# Reading a nanobody interface on an RCK C-terminal domain-containing protein

The starting design is a 120-residue nanobody (VHH) that sits against the strands and neighbouring loops of an RCK C-terminal domain-containing protein from unclassified Synechococcaceae. All structures and binding outcomes here are computed, and none has been tested by experiment.

Target sequence: MKDIAPVTMQVWIQPHSLYAGKRLSDIPLPEGCYLLGLVRDHRLLEDNSDLEIEINDYILAVALDPTHTAHLDSVLKRIEKHIEMTGAE

Starting nanobody: QVQLQESGGGLVQPGGSLRLSCAASGLTSGNKIMSWYRQAPGKERELVATTRLSSGSTQYADSVKGRFTISRDNAKNTVSLQMNSLKPEDTAVYYCNLLQFRALQVSFYWGQGTQVTVSS

Structure prediction before any mutation:
């Protein structure tokens, strides 16, 4: 039988991240996934604050249901789309 | 040094109730999420209920919503799962899990499990 265990991740907020300038509450988390907080300047900022996400923050998150790990990773790594779908970033 | 001790499991008839408890010891400072999982024979372990200790926010699996309630006891670092209107499909070993994090250090711990059997 396969053991199910929580999976944590840290996701770097890149310059073109969809979430730069947004709030943590704006992130559309999959079921069984939680934001643990923001890491900025080597410090964990509490996730219950209405803090704005900045470029070079890391989002600390967890998939308590690890079948959603890939979905969580994909959501957190979304980048802004340009009018053209070529690599103009 | 972190230890989780579950209690409260047992045999109960359909429609009955049980209250599970998980006492955590050896905790350090930092943020904590405590969860109940369950595993029925021949099935994968599934998430049942979760509470973030700092905010008290909760989340439940659809199969238990309205029947189960997770709560934090006044006892230090203890969470409980009140299970009402129990059904045979709730039969499983129930595991307490602690996710503890500070800065970038994240750890998780499991209890040994407590058996819940619902049968007529």

Numbering runs sequentially along each chain rather than following an antibody scheme. The nanobody's CDR2 lies around target Y34, while CDR3 covers a largely hydrophobic surface that includes target P6, L36, V39, L44 and V62. Framework residues reach target I4 and L64. Every substitution is in the nanobody, and each round is compared with the working design, the best so far.

## Round 1: T50→I/L99→G

Can you tell me whether T50→I/L99→G improves or worsens predicted binding?

Result: It worsens it. T50 in CDR2 rests on target Y34 and L64, and L99 in CDR3 on target V62, but the variant cannot be placed reliably. Isoleucine removes a hydroxyl and glycine a whole side chain, so either could be responsible.

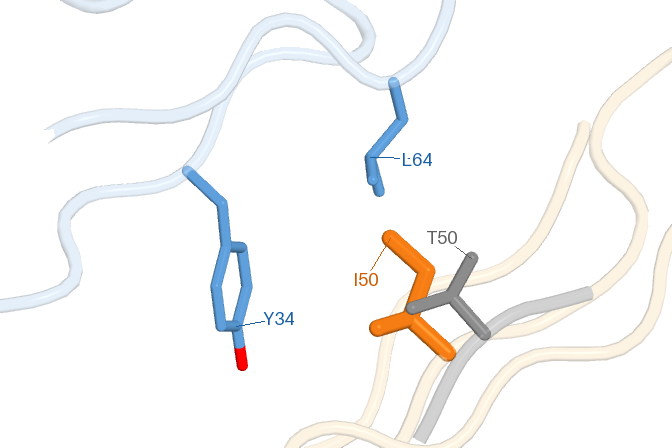
T50→I near target Y34 and L64, with the old side chain gray, the new one orange and target residues blue. Here and below, any dashes link polar atoms that lie close in one sampled model; the text counts only contacts that most of the models share.

## Round 2: Q59→I

Evaluate Q59→I: better binder, worse binder, or equivalent?

Result: A far worse binder, as modelled. Q59 in CDR2 hydrogen-bonds to the backbone of target G32 and leans on target Y34. No dependable binding position emerges with isoleucine, whose side chain cannot make that bond.

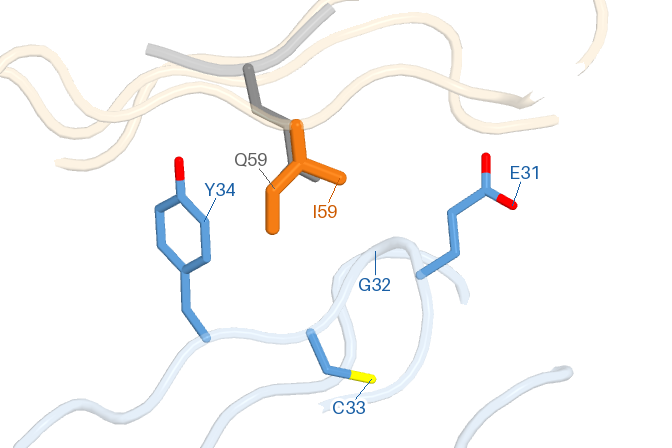
Q59→I beside target G32 and Y34.

## Round 3: R52→N/A103→I

Could you let me know whether R52→N/A103→I is likely to hurt the interaction?

Result: Yes, it is predicted to hurt. R52 in CDR2 bonds to the backbone of target L35, and A103 in CDR3 grazes target L44 and L60. The variant's placement is uncertain, and lost reach at 52 cannot be separated from added bulk at 103.

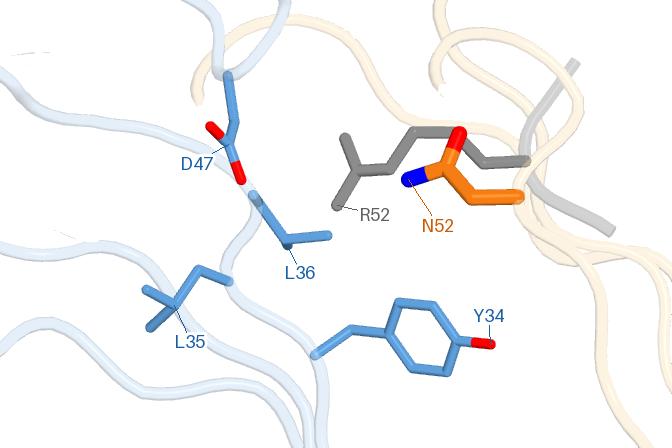
R52→N near target L35 and D47.

## Round 4: L104→F

Would L104→F hurt how this binder sticks to the target?

Result: No, it likely has no real effect. In CDR3, leucine touches target Q10 and V39, whereas phenylalanine touches target V39 and L44. The exchange appears roughly even, and the starting design stays.

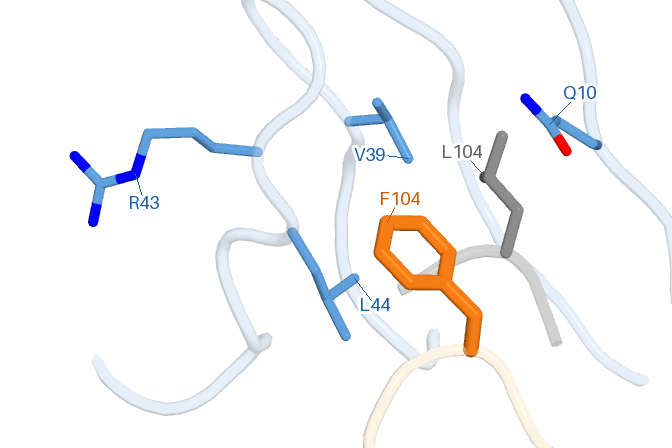
L104→F among target Q10, V39 and L44.

## Round 5: R52→K

Is R52→K something I'd regret ordering, binding-wise?

Result: Not really; predicted binding is about the same. Lysine keeps the bond to the backbone of target L35, lies against target Y34 and forms a salt bridge with target D47. The added contacts bring no clear gain, so it is not adopted.

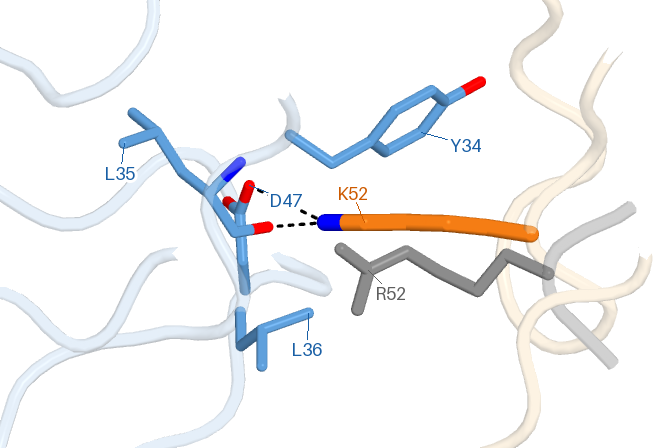
R52→K near target Y34, L35 and D47.

## Round 6: L99→R

Does L99→R improve or worsen predicted binding?

Result: It worsens it greatly. Leucine's contact with target V62 gives way to a complex too uncertain to interpret. A long, charged side chain probably suits this hydrophobic spot poorly.

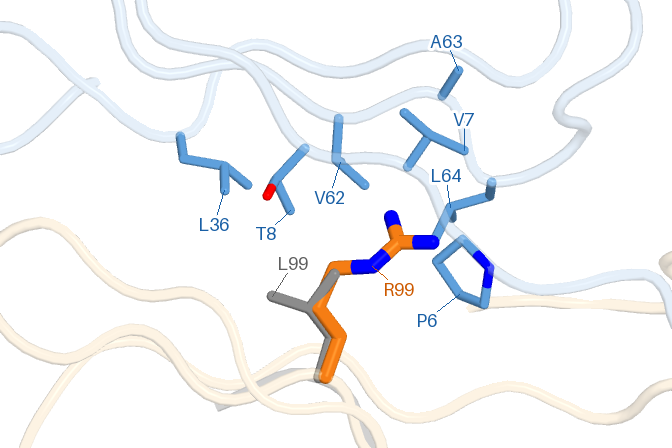
L99→R laid onto the earlier design's pose, near target P6 and V62.

## Round 7: R52→L

Evaluate R52→L: better, worse, or equivalent?

Result: About equivalent in the prediction, and not kept. Leucine gives up the bond to target L35 and settles against target Y34. Nonpolar contact with the ring seems able to compensate.

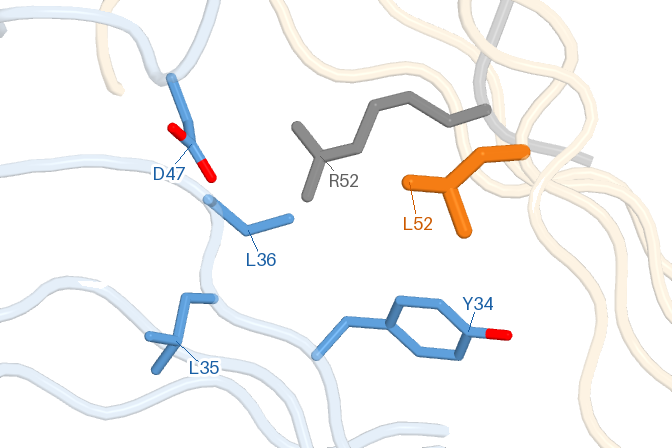
R52→L beside target Y34 and L35.

## Round 8: S35→K/Q59→R/N97→R

Is S35→K/Q59→R/N97→R likely to hurt the interaction?

Result: Yes, it is expected to hurt badly. Originally S35 in CDR1 skims target L64, N97 in CDR3 skims target P6, and Q59 bonds to target G32. With long, positive side chains at all three, the nanobody has no credible placement, and no single substitution can be blamed.

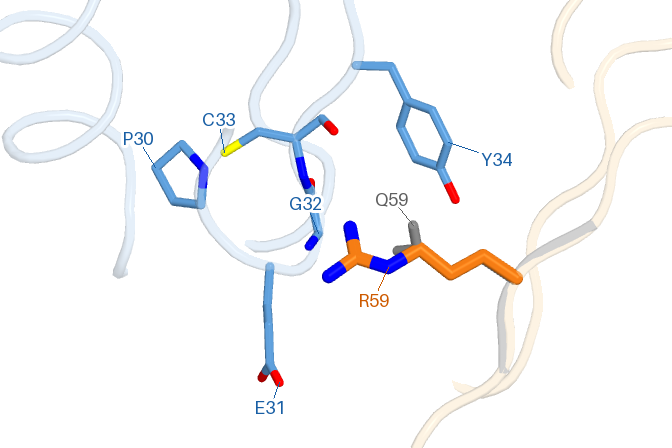
Q59→R laid onto the earlier design's pose, near target G32 and Y34.

## Round 9: S35→R

Would S35→R hurt how this binder sticks?

Result: Yes, it's predicted to hurt a great deal. Serine only brushes target L64, yet arginine leaves the binding position unresolved. There may be little room for bulk or charge beside that leucine.

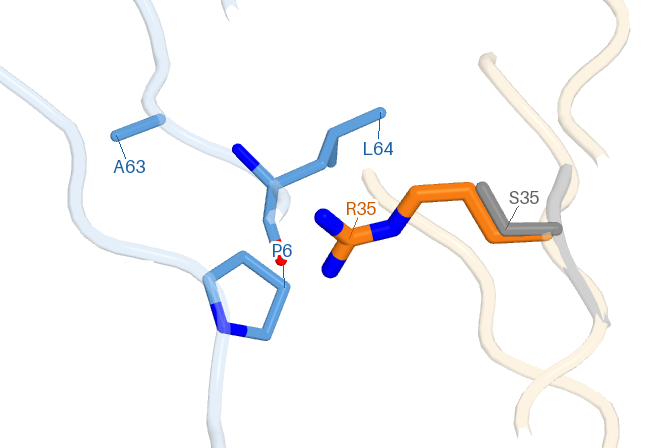
S35→R laid onto the earlier design's pose, near target L64.

## Round 10: N31→I/R52→K/S57→N

Is N31→I/R52→K/S57→N something I'd regret ordering?

Result: No, it improves predicted binding and becomes the working design. In CDR1, N31 hardly reaches target L44, but I31 lies against target L36 and E46. K52 repeats its round 5 contacts. In CDR2, S57 has no lasting contact, whereas N57 touches target Y34 and makes a backbone hydrogen bond with it, as T50 now does too. Meanwhile, nanobody L104 loses target V39. Lysine alone was neutral, so the gain probably needs at least one of its companions.

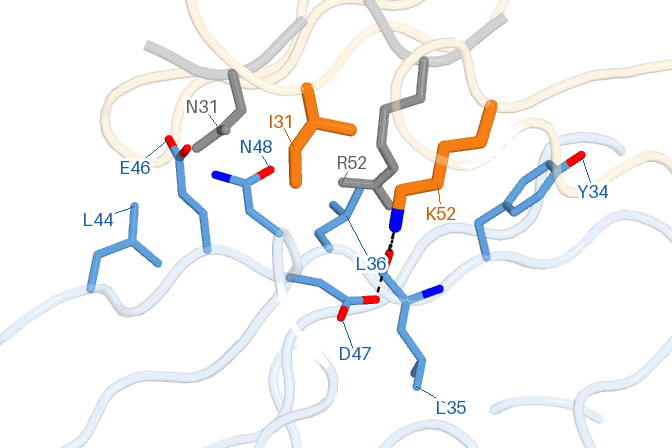
R52→K and N31→I near target Y34, L36, E46 and D47.

## Round 11: K52→R/N57→S

Can you tell me whether K52→R/N57→S improves or worsens predicted binding?

Result: It worsens it. Arginine keeps only the bond to target L35, losing target Y34 and D47, and serine scarcely meets the tyrosine. I31 alone thus falls short of the trio, and the K52/N57 pair stays.

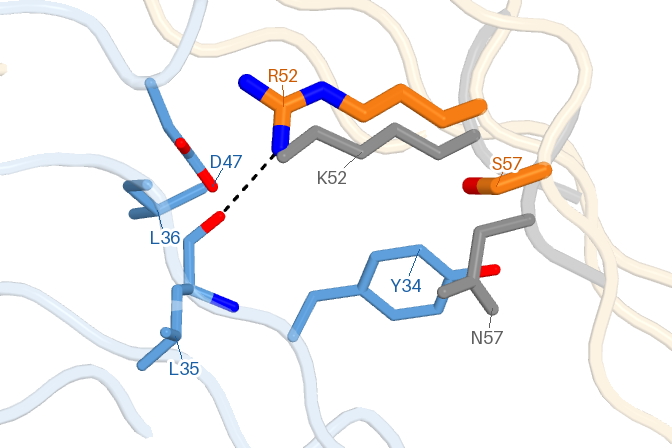
K52→R and N57→S near target Y34, L35 and D47.

## Round 12: S35→E

Evaluate S35→E: better, worse, or equivalent?

Result: A worse binder in the model. Glutamate, like serine, only grazes target L64. Nanobody Y37 and T50 lose their contacts with that leucine and N57 its bond to target Y34, despite CDR3 gains at target T8 and V62. Both charges fare poorly here, suggesting a need for something small and neutral.

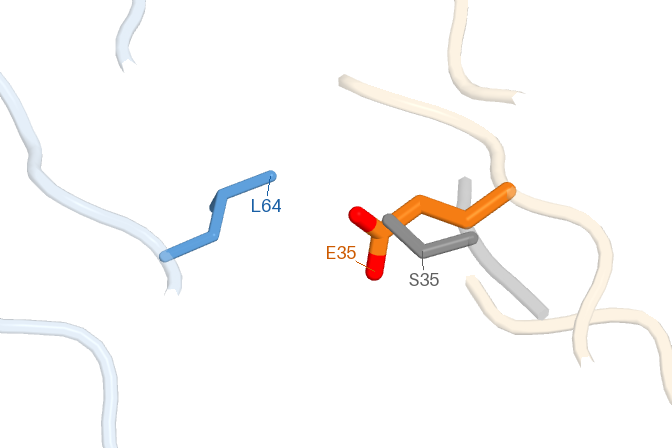
S35→E beside target L64.

## Round 13: G30→A

Could you let me know whether G30→A is likely to hurt the interaction?

Result: No, the predicted interaction stays about the same. This CDR1 glycine just brushes target E46, and alanine makes no persistent contact. The position seems peripheral, and glycine remains.

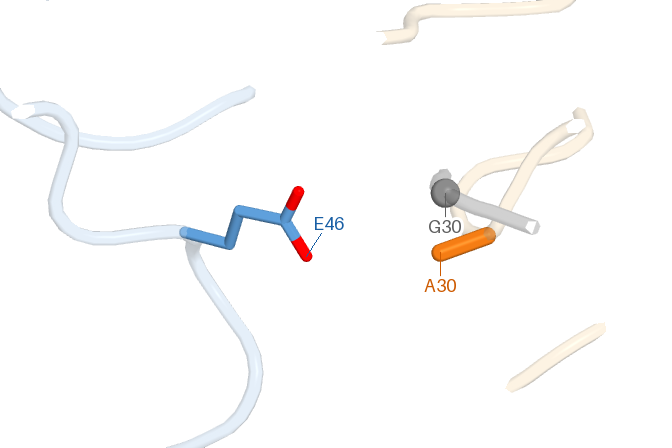
G30→A near target E46.

## Round 14: L104→F

Would L104→F hurt how the current working design sticks?

Result: No, it is predicted to help, and it is carried forward. Leucine now touches only target L44, while the larger ring spans target V39 and L44. What was a trade in round 4 is now an addition, which may explain the different outcome.

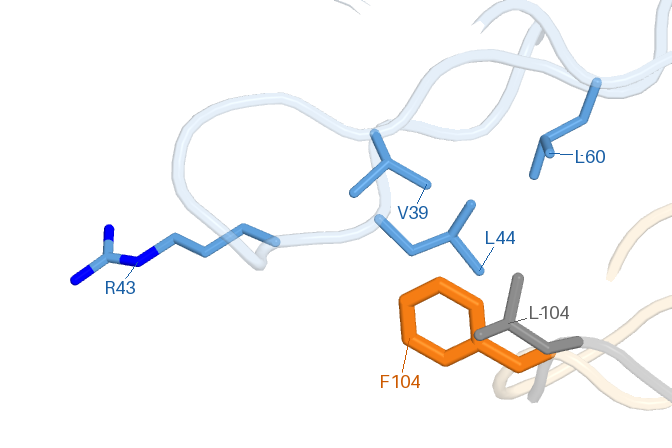
L104→F near target V39, L44 and L60.

## Round 15: K52→Y

Is K52→Y something I'd regret ordering?

Result: Probably; predicted binding gets much worse. Tyrosine retains the contacts with target Y34 and L35 but loses target D47, and nanobody N57 lets go of target Y34. Since uncharged leucine was tolerated earlier, the rigid ring is a likelier cause than lost charge alone.

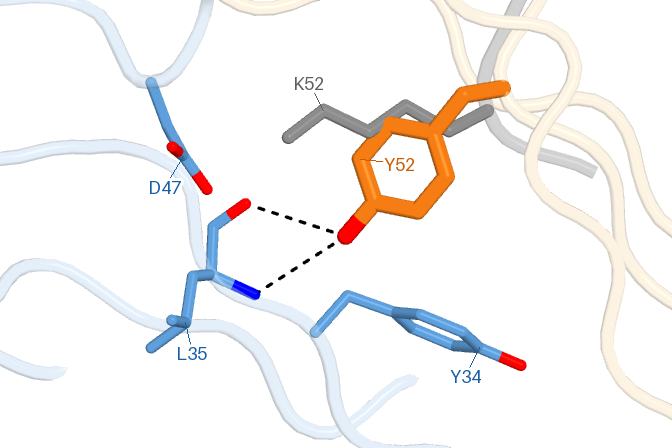
K52→Y among target Y34, L35 and D47.

## Round 16: F108→Q

Does F108→Q improve or worsen predicted binding?

Result: It improves it, and Q108 joins the working design. The CDR3 phenylalanine covers target A5 and P6, whereas glutamine hydrogen-bonds to the backbone of target I4. An accessible loop backbone may favor a polar partner. Other contacts shift too: nanobody T50 gains a bond to target Y34, Y37 loses its bond to target L64, and F101 trades target L44 for T8 and V62.

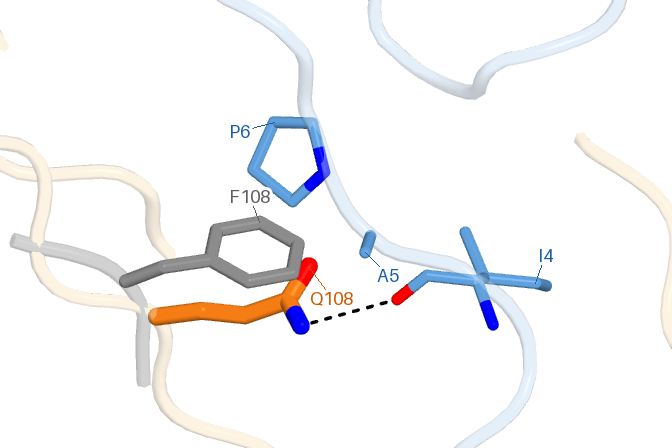
F108→Q beside target I4, A5 and P6.

## Round 17: I33→L

Evaluate I33→L: better, worse, or equivalent?

Result: A worse binder, by prediction. Both CDR1 side chains touch target Y34, but with leucine, nanobody T50, T51 and N57 lose hydrogen bonds to that tyrosine. New contacts with target K2, D3 and I4 do not compensate. Isoleucine's branching may help hold Y34 in register with CDR2.

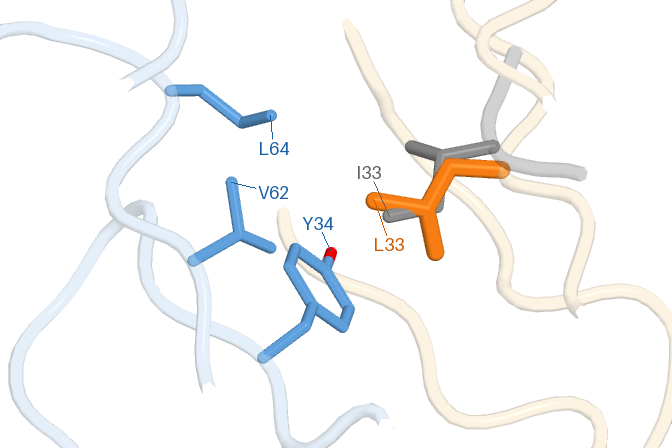
I33→L beside target Y34.

## Round 18: K52→L/T58→S

Is K52→L/T58→S likely to hurt the interaction?

Result: No, predicted binding hardly changes, and the pair is not kept. Leucine holds target Y34 but gives up target L35 and D47, while CDR2 position 58 only skims the tyrosine either way. Nanobody F104 loses target V39 and L44, perhaps offset by new contacts around target K2 to I4. The salt bridge looks dispensable here.

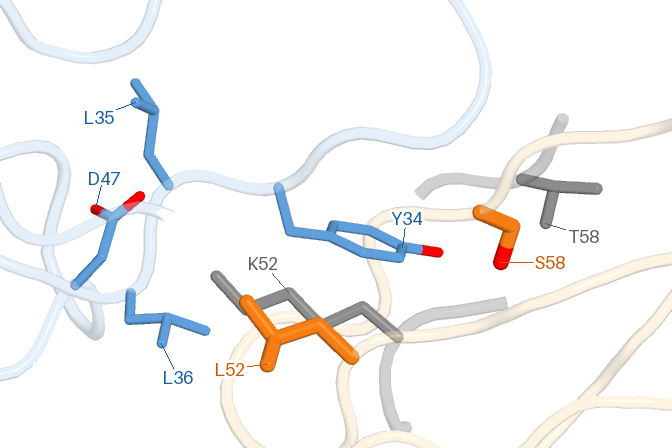
K52→L and T58→S near target Y34 and D47.

## Round 19: S55→T/V106→L

Would S55→T/V106→L hurt how this binder sticks?

Result: No, it is expected to help, and both are kept. In CDR2, S55 has no regular partner and T55 just reaches target D47. In CDR3, V106 touches target P6, while the longer leucine spans P6 and T8. Nanobody F101 moves from target T8 and V62 to L44 and L60. Fuller packing is a plausible reason, though neither substitution is tested alone.

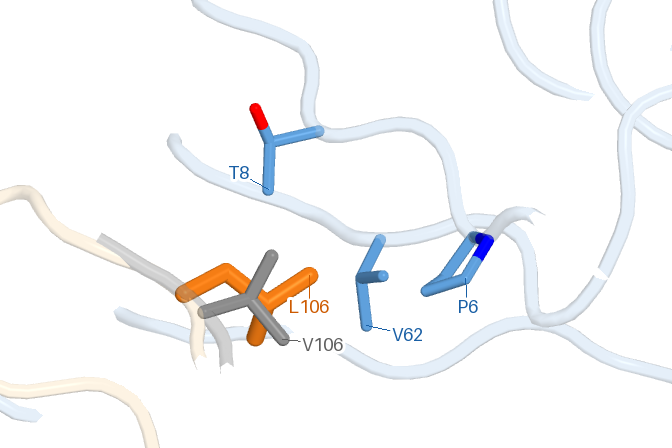
V106→L near target P6 and T8.

## What the target favors

The best design overall comes from round 19 and carries N31→I/R52→K/S55→T/S57→N/L104→F/V106→L/F108→Q. Its modelled interface is confident, and it is predicted to bind far better than the start.

Final nanobody: QVQLQESGGGLVQPGGSLRLSCAASGLTSGIKIMSWYRQAPGKERELVATTKLSTGNTQYADSVKGRFTISRDNAKNTVSLQMNSLKPEDTAVYYCNLLQFRAFQLSQYWGQGTQVTVSS

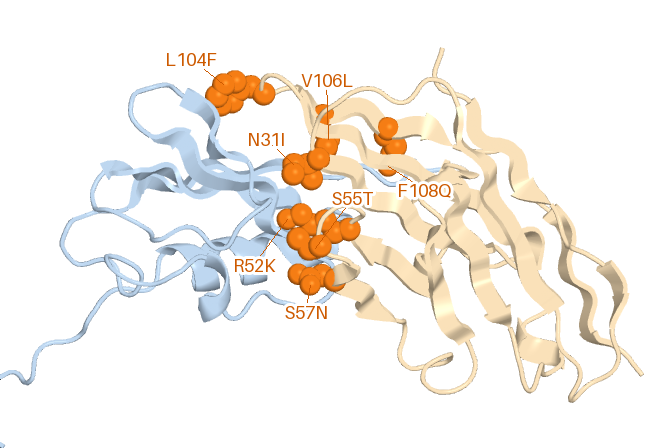
The whole final complex, target pale blue and nanobody pale orange, with side chains that differ from the start as orange spheres.

The predictions favor a close fit around target Y34, with nanobody I33 against it and T50 and N57 hydrogen-bonding to it. Nanobody position 52 suits a flexible lysine reaching target D47, though leucine is tolerated, and 59 suits a glutamine bonding to the backbone of target G32.

Across target P6, T8, L36, V39, L44 and L60, they favor hydrophobic side chains: nanobody I31, L99, F101, F104 and L106. Beside the backbone of target I4, glutamine at nanobody 108 is preferred to phenylalanine.

They disfavor long, charged residues at nanobody 35, arginine at 99, tyrosine at 52, isoleucine at 59 and leucine at 33. Above all, they favor adding contacts while keeping the hydrogen bonds around target Y34 intact.